Side-chain replacements in a nanobody designed against a bacterial cytoskeletal protein

The starting design was a nanobody (VHH) that sat side-on against a polymer-forming cytoskeletal protein from Alphaproteobacteria, using its CDR2 loop and the neighbouring framework. All structures and effects described here are unverified predictions from a model, and none was measured.

Target sequence: MATSETGKKLVVGKDICLSGEITACDTLVVEGQVEASLQGSRVFEVAECGDFKGNVEIEIAEIRGRFEGELVANSRLIIRRSGIATGNIRYRELEIEQGGRISGSVEVLPETGEGSPKESTEGT

Starting nanobody: QVQLQESGGGLVQPGGSLRLSCAASGDISSISSIGWYRQSPGKQRELVATIFSDGKPFHVYSVKGRFTISRENAKNAWYLQMNSLKPEDTGVYYCHALRYRRPSSWGQGTQVTVSS

Co-folded model of the target and the binder:
């Protein structure tokens, strides 16, 4: 059996408007307009033409369009040059391109296994 | 303790392909995800792709459709297949292991150069 996706993916296409609560999907890709809460997902993508408003908690977020609301990226938040994230933004690691914007309340998540640089470089 | 050993970098012309490999040894069961990062001169290290413990991949937009991260469980190895390479893909590529409640581990890096 060829390796298949282990999680469910939801793509909200361009010109589609969706509102509500999204659960049980592993990846959400927003190319249209969404106002929702997203829980239990690992990947959140907002395309350049996409617009998301609401609450999101995920592992990795890549924002090329607009986000407004509460965002928790437990591993990495990536803001591309066209990306705009506004509201309560929390992340462990941040990657932001020239032109990308973050505004509002911005906080770095506490590290649970953080250590001095020597601990992370040894791997022991 | 987890040690990561990368290989497969090199010089390639635009449009070419390379396959990077990352072999892990030590406490493999502690690994929660493996990521490939790259660092171009004068820039910060950036995520390229990651693969979660259940095999689910994620690729950043700029490489989607061109790069594929994968794993081979029998060998404790992870791969980054890089197709349709562009000059902007040039950089040092690092394998990175996130670990359950342990400090993360980085490989030494392998140079990828895409030039005419």
């Amino acid at each position: 059996m060829a390796t298949s996706e282990t999680g469910k993916k939801l793509v909200v296409g361009k010109d589609i408007c969706l509102s509500g609560e999204i659960t049980a999907c592993d990846t959400l890709v927003v190319e249209g307009q969404v106002e929702a809460s997203l829980q239990g997902s690992r990947v959140f993508e907002v395309a350049e033409c996409g617009d998301f408003k609401g609450n999101v908690e995920i592992e990795i977020a890549e924002i090329r369009g607009r986000f407004e609301g509460e965002l928790v990226a437990n591993s990495r938040l990536i803001i591309r040059r066209s990306g705009i994230a506004t509201g309560n933004i929390r992340y462990r690691e941040l990657e932001i391109e020239q032109g990308g914007r973050i505004s509002g309340s911005v906080e770095v998540l506490p590290e649970t296994g953080e250590g001095s640089p020597k601990e992370s470089t040894e791997g022991t | 303790q987890v040690q990561l050993q990368e290989s497969g970098g090199g010089l390639v012309q635009p449009g070419g392909s390379l396959r990077l490999s990352c072999a892990a040894s030590g406490d493999i069961s502690s690994i929660s995800s493996i990521g490939w990062y790259r660092q171009s001169p004068g820039k910060q290290r950036e995520l390229v792709a990651t693969i979660f413990s259940d095999g689910k991949p994620f690729h950043v937009y700029s490489v989607k459709g061109r790069f594929t991260i994968s794993r081979e469980n029998a060998k404790n190895a992870w791969y980054l297949q890089m197709n349709s390479l562009k000059p902007e893909d040039t950089g040092v590529y690092y394998c990175h292991a996130l670990r359950y409640r342990r400090p993360s581990s980085w490989g030494q890096g392998t140079q990828v150069t895409v030039s005419s």

Residues are numbered sequentially along each chain, without an antibody numbering scheme. The nanobody's CDR2 covered a strand surface around the target's Val43 and Ile60. At the edges, nanobody Asp54 and Lys64 formed salt bridges with target Arg42 and Glu45, respectively, while nanobody Tyr37 and Leu47 rested on target Arg76. Each mutant carried one replacement in the nanobody and was compared with the best design so far.

The replacement p.Lys56Arg changed a CDR2 lysine that lay against target Asp26 and hydrogen-bonded to Thr27. Predicted binding dropped steeply, and the mutant had no reliable pose. Arginine kept the charge, but its broad guanidinium group may have been hard to accommodate near the target's own Arg42.

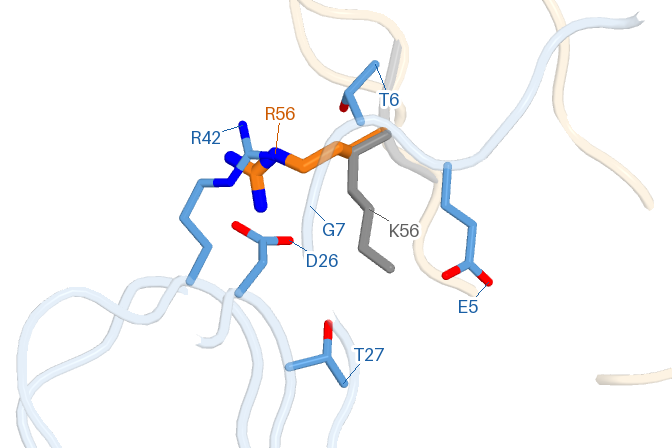
The replacement p.Lys56Arg near target Asp26, Thr27 and Arg42, with the old side chain gray, the new one orange and target residues blue. Throughout, dashed lines are the polar contacts of just the one model drawn; the discussion ignores those that don't recur across predictions.

In CDR2, p.Phe58Val replaced a ring that spanned target Val43, Glu45, Ile60 and Glu62. Probably, this left the nanobody binding far less tightly. No convincing complex emerged, perhaps because valine was too short to cover that surface.

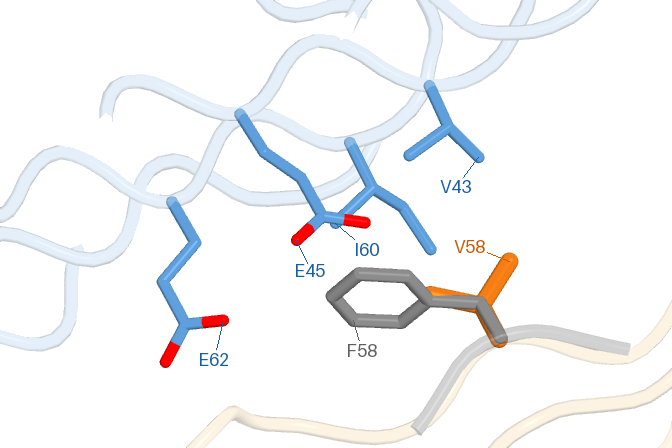
The replacement p.Phe58Val with target Val43, Glu45, Ile60 and Glu62.

The mutant p.Ile34Met altered a CDR1 residue with no consistent contact to the target. There was reason to expect weaker binding, and the placement became uncertain. Interface contacts did not explain this, although methionine might have disturbed the nanobody's internal packing.

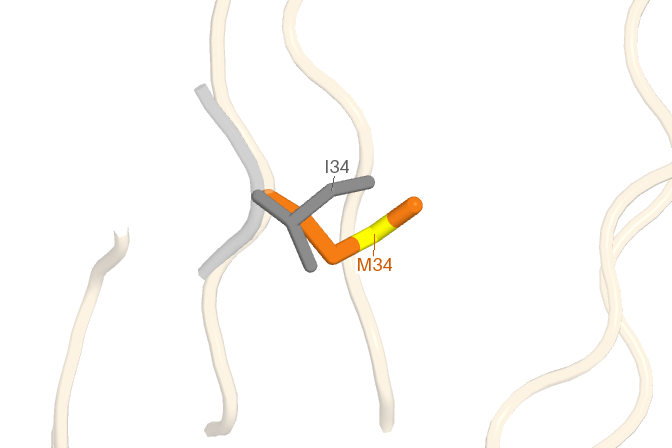
The replacement p.Ile34Met, with no target residue close enough to draw.

Next, p.Thr50Ile changed a CDR2 threonine that rested on target Ile60. Modelled binding fell sharply, with no dependable pose. A hydrophobic group should suit an isoleucine partner, so the extra length was the likelier problem.

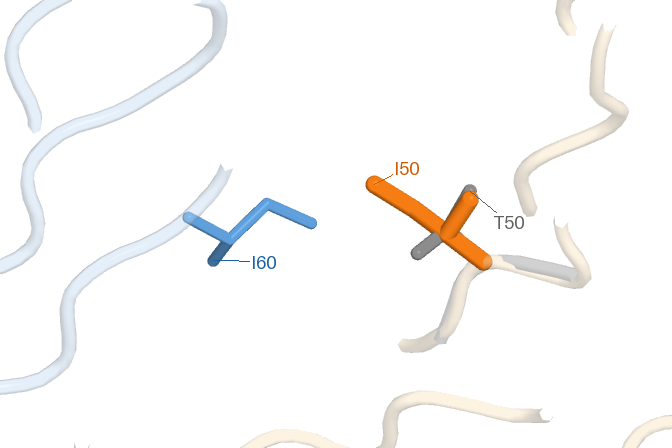
The replacement p.Thr50Ile beside target Ile60.

At the same contact with target Ile60, p.Thr50Arg introduced a long, charged side chain. This was predicted to leave the nanobody binding much less tightly. The model could not settle on a complex, plausibly because arginine brought both bulk and charge to a close, nonpolar contact.

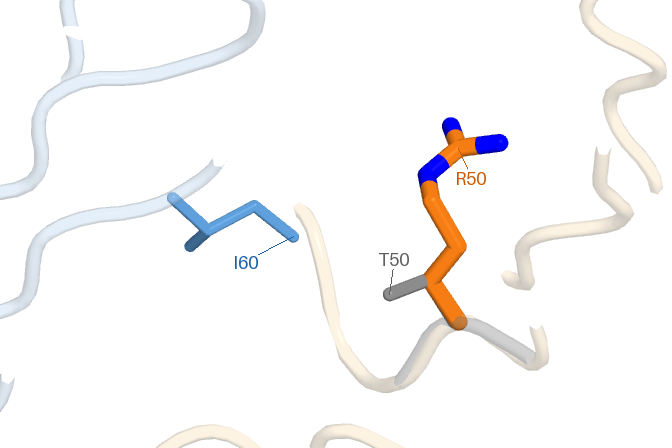
The replacement p.Thr50Arg beside target Ile60.

The replacement p.Phe52Asp exchanged the CDR2 ring that lay across target Arg42, Val43, Glu59 and Ile60. It was expected to make binding far weaker, and no reliable pose remained. Aspartate presumably gave up broad nonpolar contact while bringing a negative charge near Glu59.

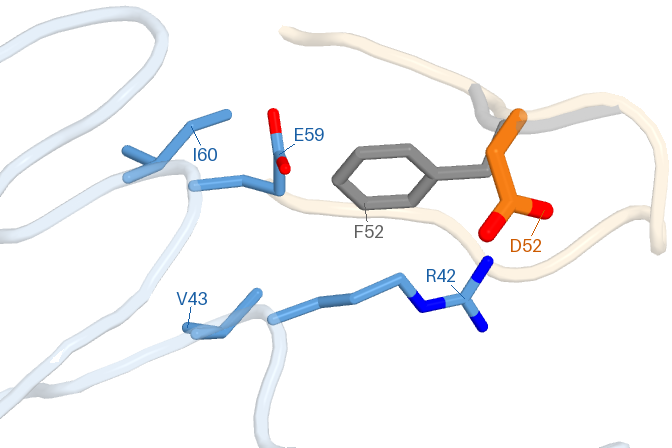
The replacement p.Phe52Asp with target Arg42, Val43, Glu59 and Ile60.

In CDR3, p.Ser104Asn changed a serine that made no lasting contact with the target. Computed binding dropped heavily, and the mutant could not be placed with confidence. The contacts offered no explanation.

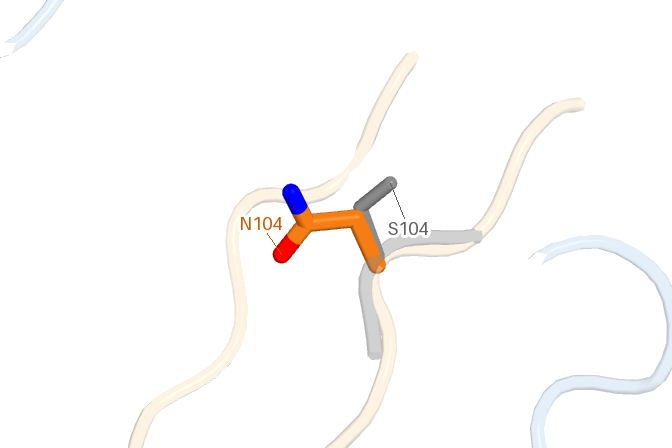
The replacement p.Ser104Asn, with no target residue within drawing range.

With p.Lys56Asn, a shorter, neutral amide replaced the lysine touching target Asp26 and Thr27. Probably, this left the nanobody binding more tightly, and the mutant became the best design so far. In a shifted pose, Asn56 hydrogen-bonded to target Asp26 and lay against Arg42. Removing a positive charge near that arginine may have helped, consistent with the result for p.Lys56Arg.

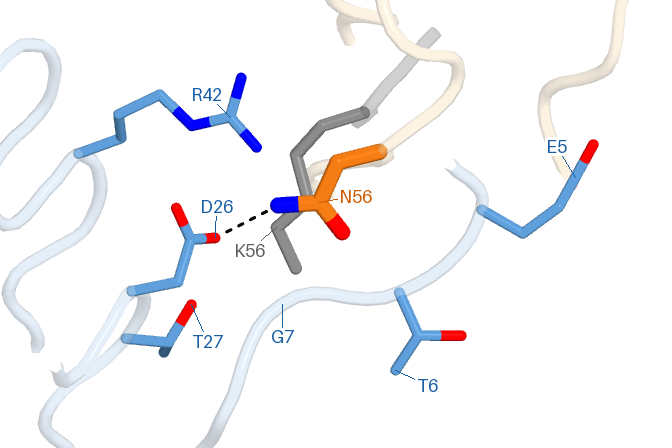
The replacement p.Lys56Asn near target Asp26, Thr27 and Arg42.

On this background, p.Leu98Trp enlarged a CDR3 residue that only grazed target Ser75. There was reason to expect much weaker binding. No trustworthy pose was found, suggesting too little room for the large indole ring.

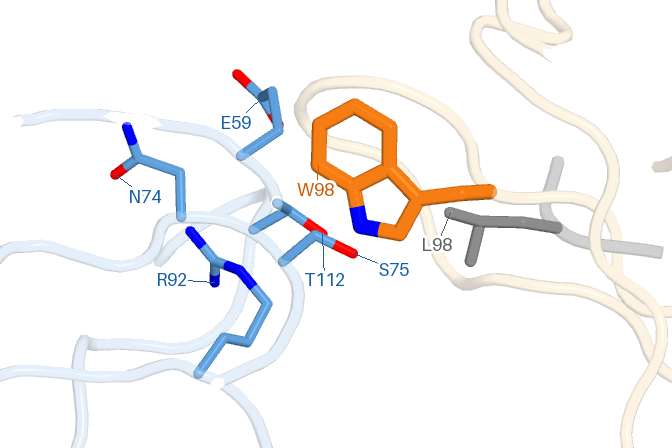
The replacement p.Leu98Trp near target Asn74, Ser75 and Arg92.

The mutant p.Phe52Met replaced the ring that now touched target Arg42, Glu59 and Ile60. Its predicted binding fell steeply, and its position was unresolved. Methionine was hydrophobic too, but its flexible chain probably could not stand in for a flat, rigid face.

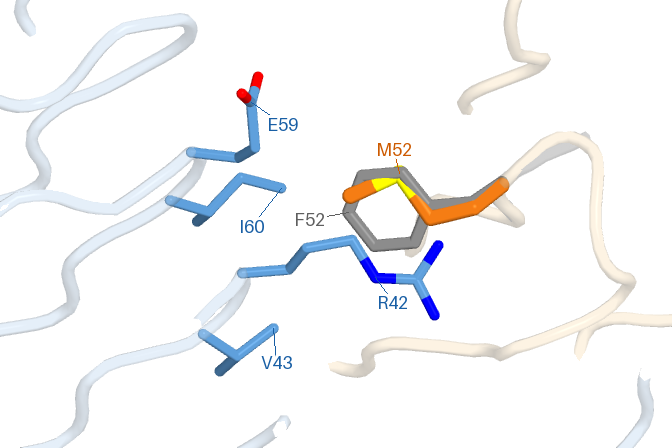
The replacement p.Phe52Met with target Arg42, Val43, Glu59 and Ile60.

The replacement p.Thr50Val swapped a hydroxyl for a methyl group on the residue touching target Ile60. The nanobody was predicted to bind more tightly, and this change was kept alongside Asn56. Val50 still rested on Ile60, although the pose moved and nanobody Phe52 lost its own contact with that residue. Valine apparently offered a more nonpolar surface at threonine's size, whereas isoleucine and arginine had added bulk.

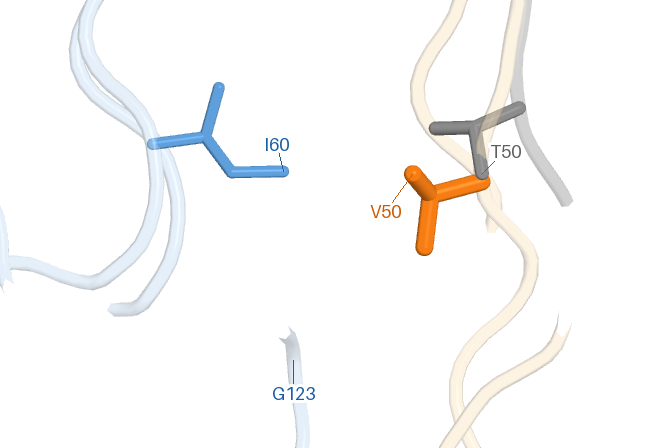
The replacement p.Thr50Val with target Ile60 and Gly123.

Then p.Phe52His changed the ring, which at this stage lay on target Arg42 and Val43. Far weaker binding was expected, and the model gave no convincing complex. Histidine was aromatic, but likely too small and polar for this patch.

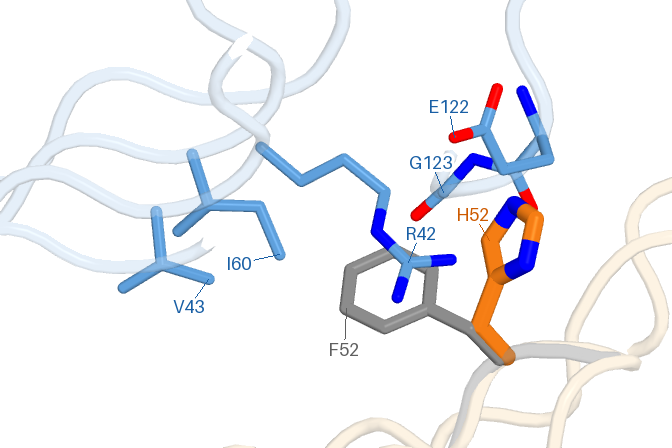
The replacement p.Phe52His near target Arg42, Val43 and Ile60.

The mutant p.Asn56Leu replaced the amide that hydrogen-bonded to target Asp26. Modelled binding rose, and leucine was carried forward with Val50. The pose adjusted, Leu56 lay against target Asp26 and Arg42, and nanobody Phe52 regained target Ile60. Charged residues also have nonpolar carbon atoms, and covering these may have been worth more than the hydrogen bond.

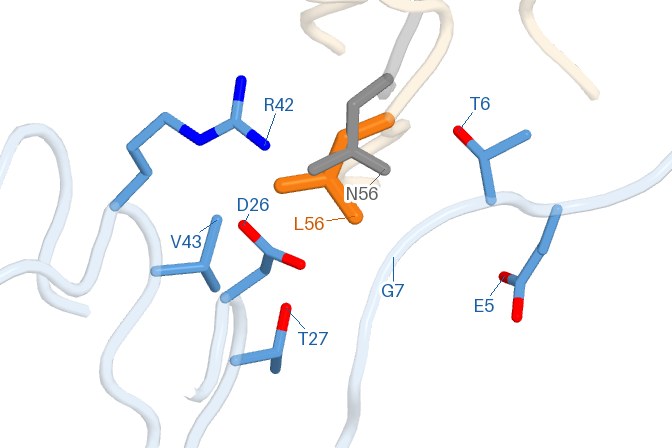
The replacement p.Asn56Leu near target Asp26, Arg42 and Val43.

With p.Phe52Leu, a branched aliphatic group replaced the ring that again spanned target Arg42, Val43, Glu59 and Ile60. Probably, this left the nanobody binding much less tightly. No dependable pose survived. Taken with aspartate, methionine and histidine, the result suggested a need for both the shape and the nonpolar character of phenylalanine.

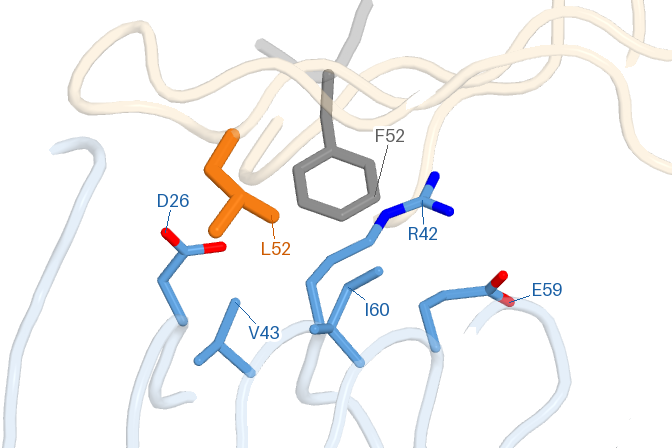
The replacement p.Phe52Leu with target Arg42, Val43, Glu59 and Ile60.

The replacement p.Leu56Phe enlarged the side chain resting on target Asp26 and Arg42. There was reason to expect weaker binding, so leucine stayed. Phe56 kept both contacts and reached target Val43, and as the pose shifted, nanobody Phe58 met target Ile78 and nanobody Leu98 met target Arg92. The added contacts did not account for the decline, though the bulkier ring may have forced a poorer overall fit.

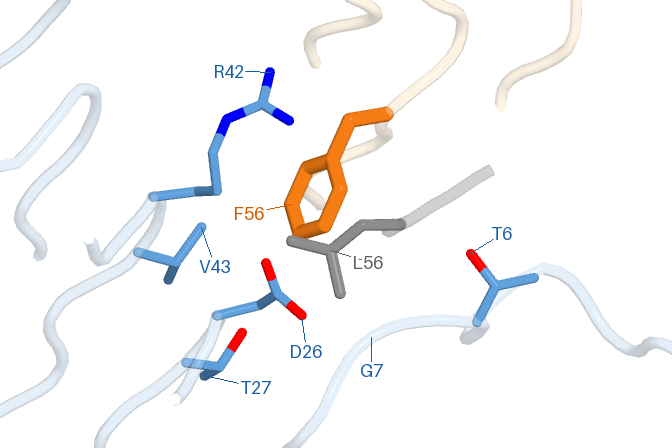
The replacement p.Leu56Phe near target Asp26, Arg42 and Val43.

In CDR3, p.Pro103Thr replaced a proline with no persistent target contact. Predicted binding rose, and the replacement was retained. Thr103 only brushed target Pro117, but in the shifted pose the neighbouring nanobody Arg102 formed a salt bridge with target Glu59, lay against Asn74 and hydrogen-bonded to its backbone. Releasing proline's backbone constraint may have let the loop bring that arginine into place.

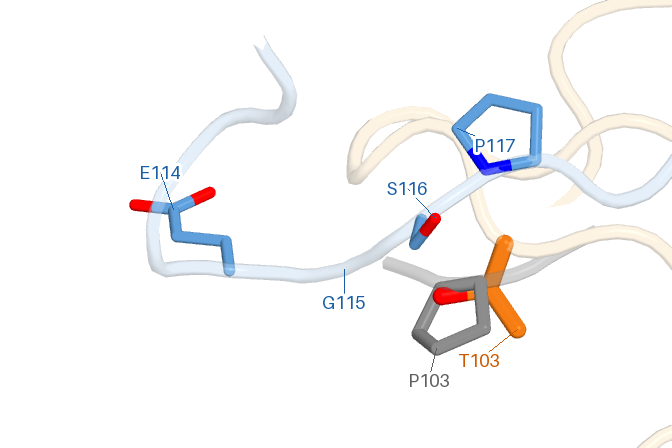
The replacement p.Pro103Thr near target Glu114, Gly115, Ser116 and Pro117.

The best design overall combined p.Thr50Val, p.Lys56Leu (reached through asparagine) and p.Pro103Thr. It was predicted to bind far better than the starting design, with a confidently modelled interface.

Final nanobody: QVQLQESGGGLVQPGGSLRLSCAASGDISSISSIGWYRQSPGKQRELVAVIFSDGLPFHVYSVKGRFTISRENAKNAWYLQMNSLKPEDTGVYYCHALRYRRTSSWGQGTQVTVSS

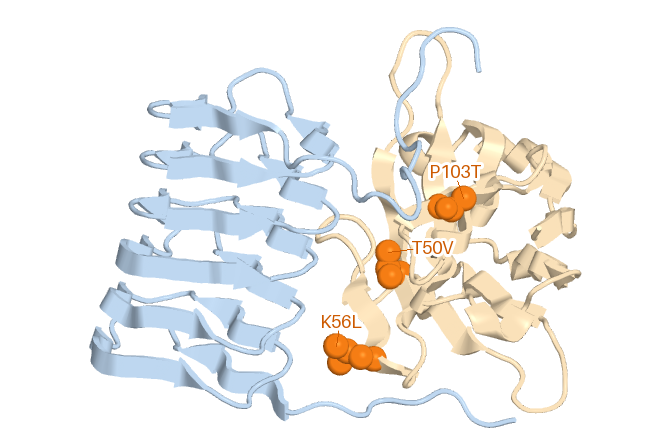
The whole final complex, with the target pale blue, the nanobody pale orange and the side chains that differ from the start as orange spheres.

For this target, the predictions favored a closely fitted, nonpolar CDR2 surface over Val43, Ile60 and the stalks of the charged residues around them. In the nanobody, that meant phenylalanine at positions 52 and 58, a compact valine at 50, and a neutral, medium-sized side chain at 56, with leucine the best of those tried. They also favored threonine over proline at 103, apparently because nanobody Arg102 could then reach target Glu59 and Asn74. The salt bridges from nanobody Asp54 and Lys64, and the contacts of nanobody Tyr37 and Leu47 with target Arg76, were present at both the start and the end but were never tested by replacement.

The predictions argued against giving up either phenylalanine, exceeding valine's size at 50, placing a positive charge or a phenyl ring at 56, or putting tryptophan at 98. They also disfavored methionine at 34 and asparagine at 104, so a position without direct target contact was not necessarily free to change.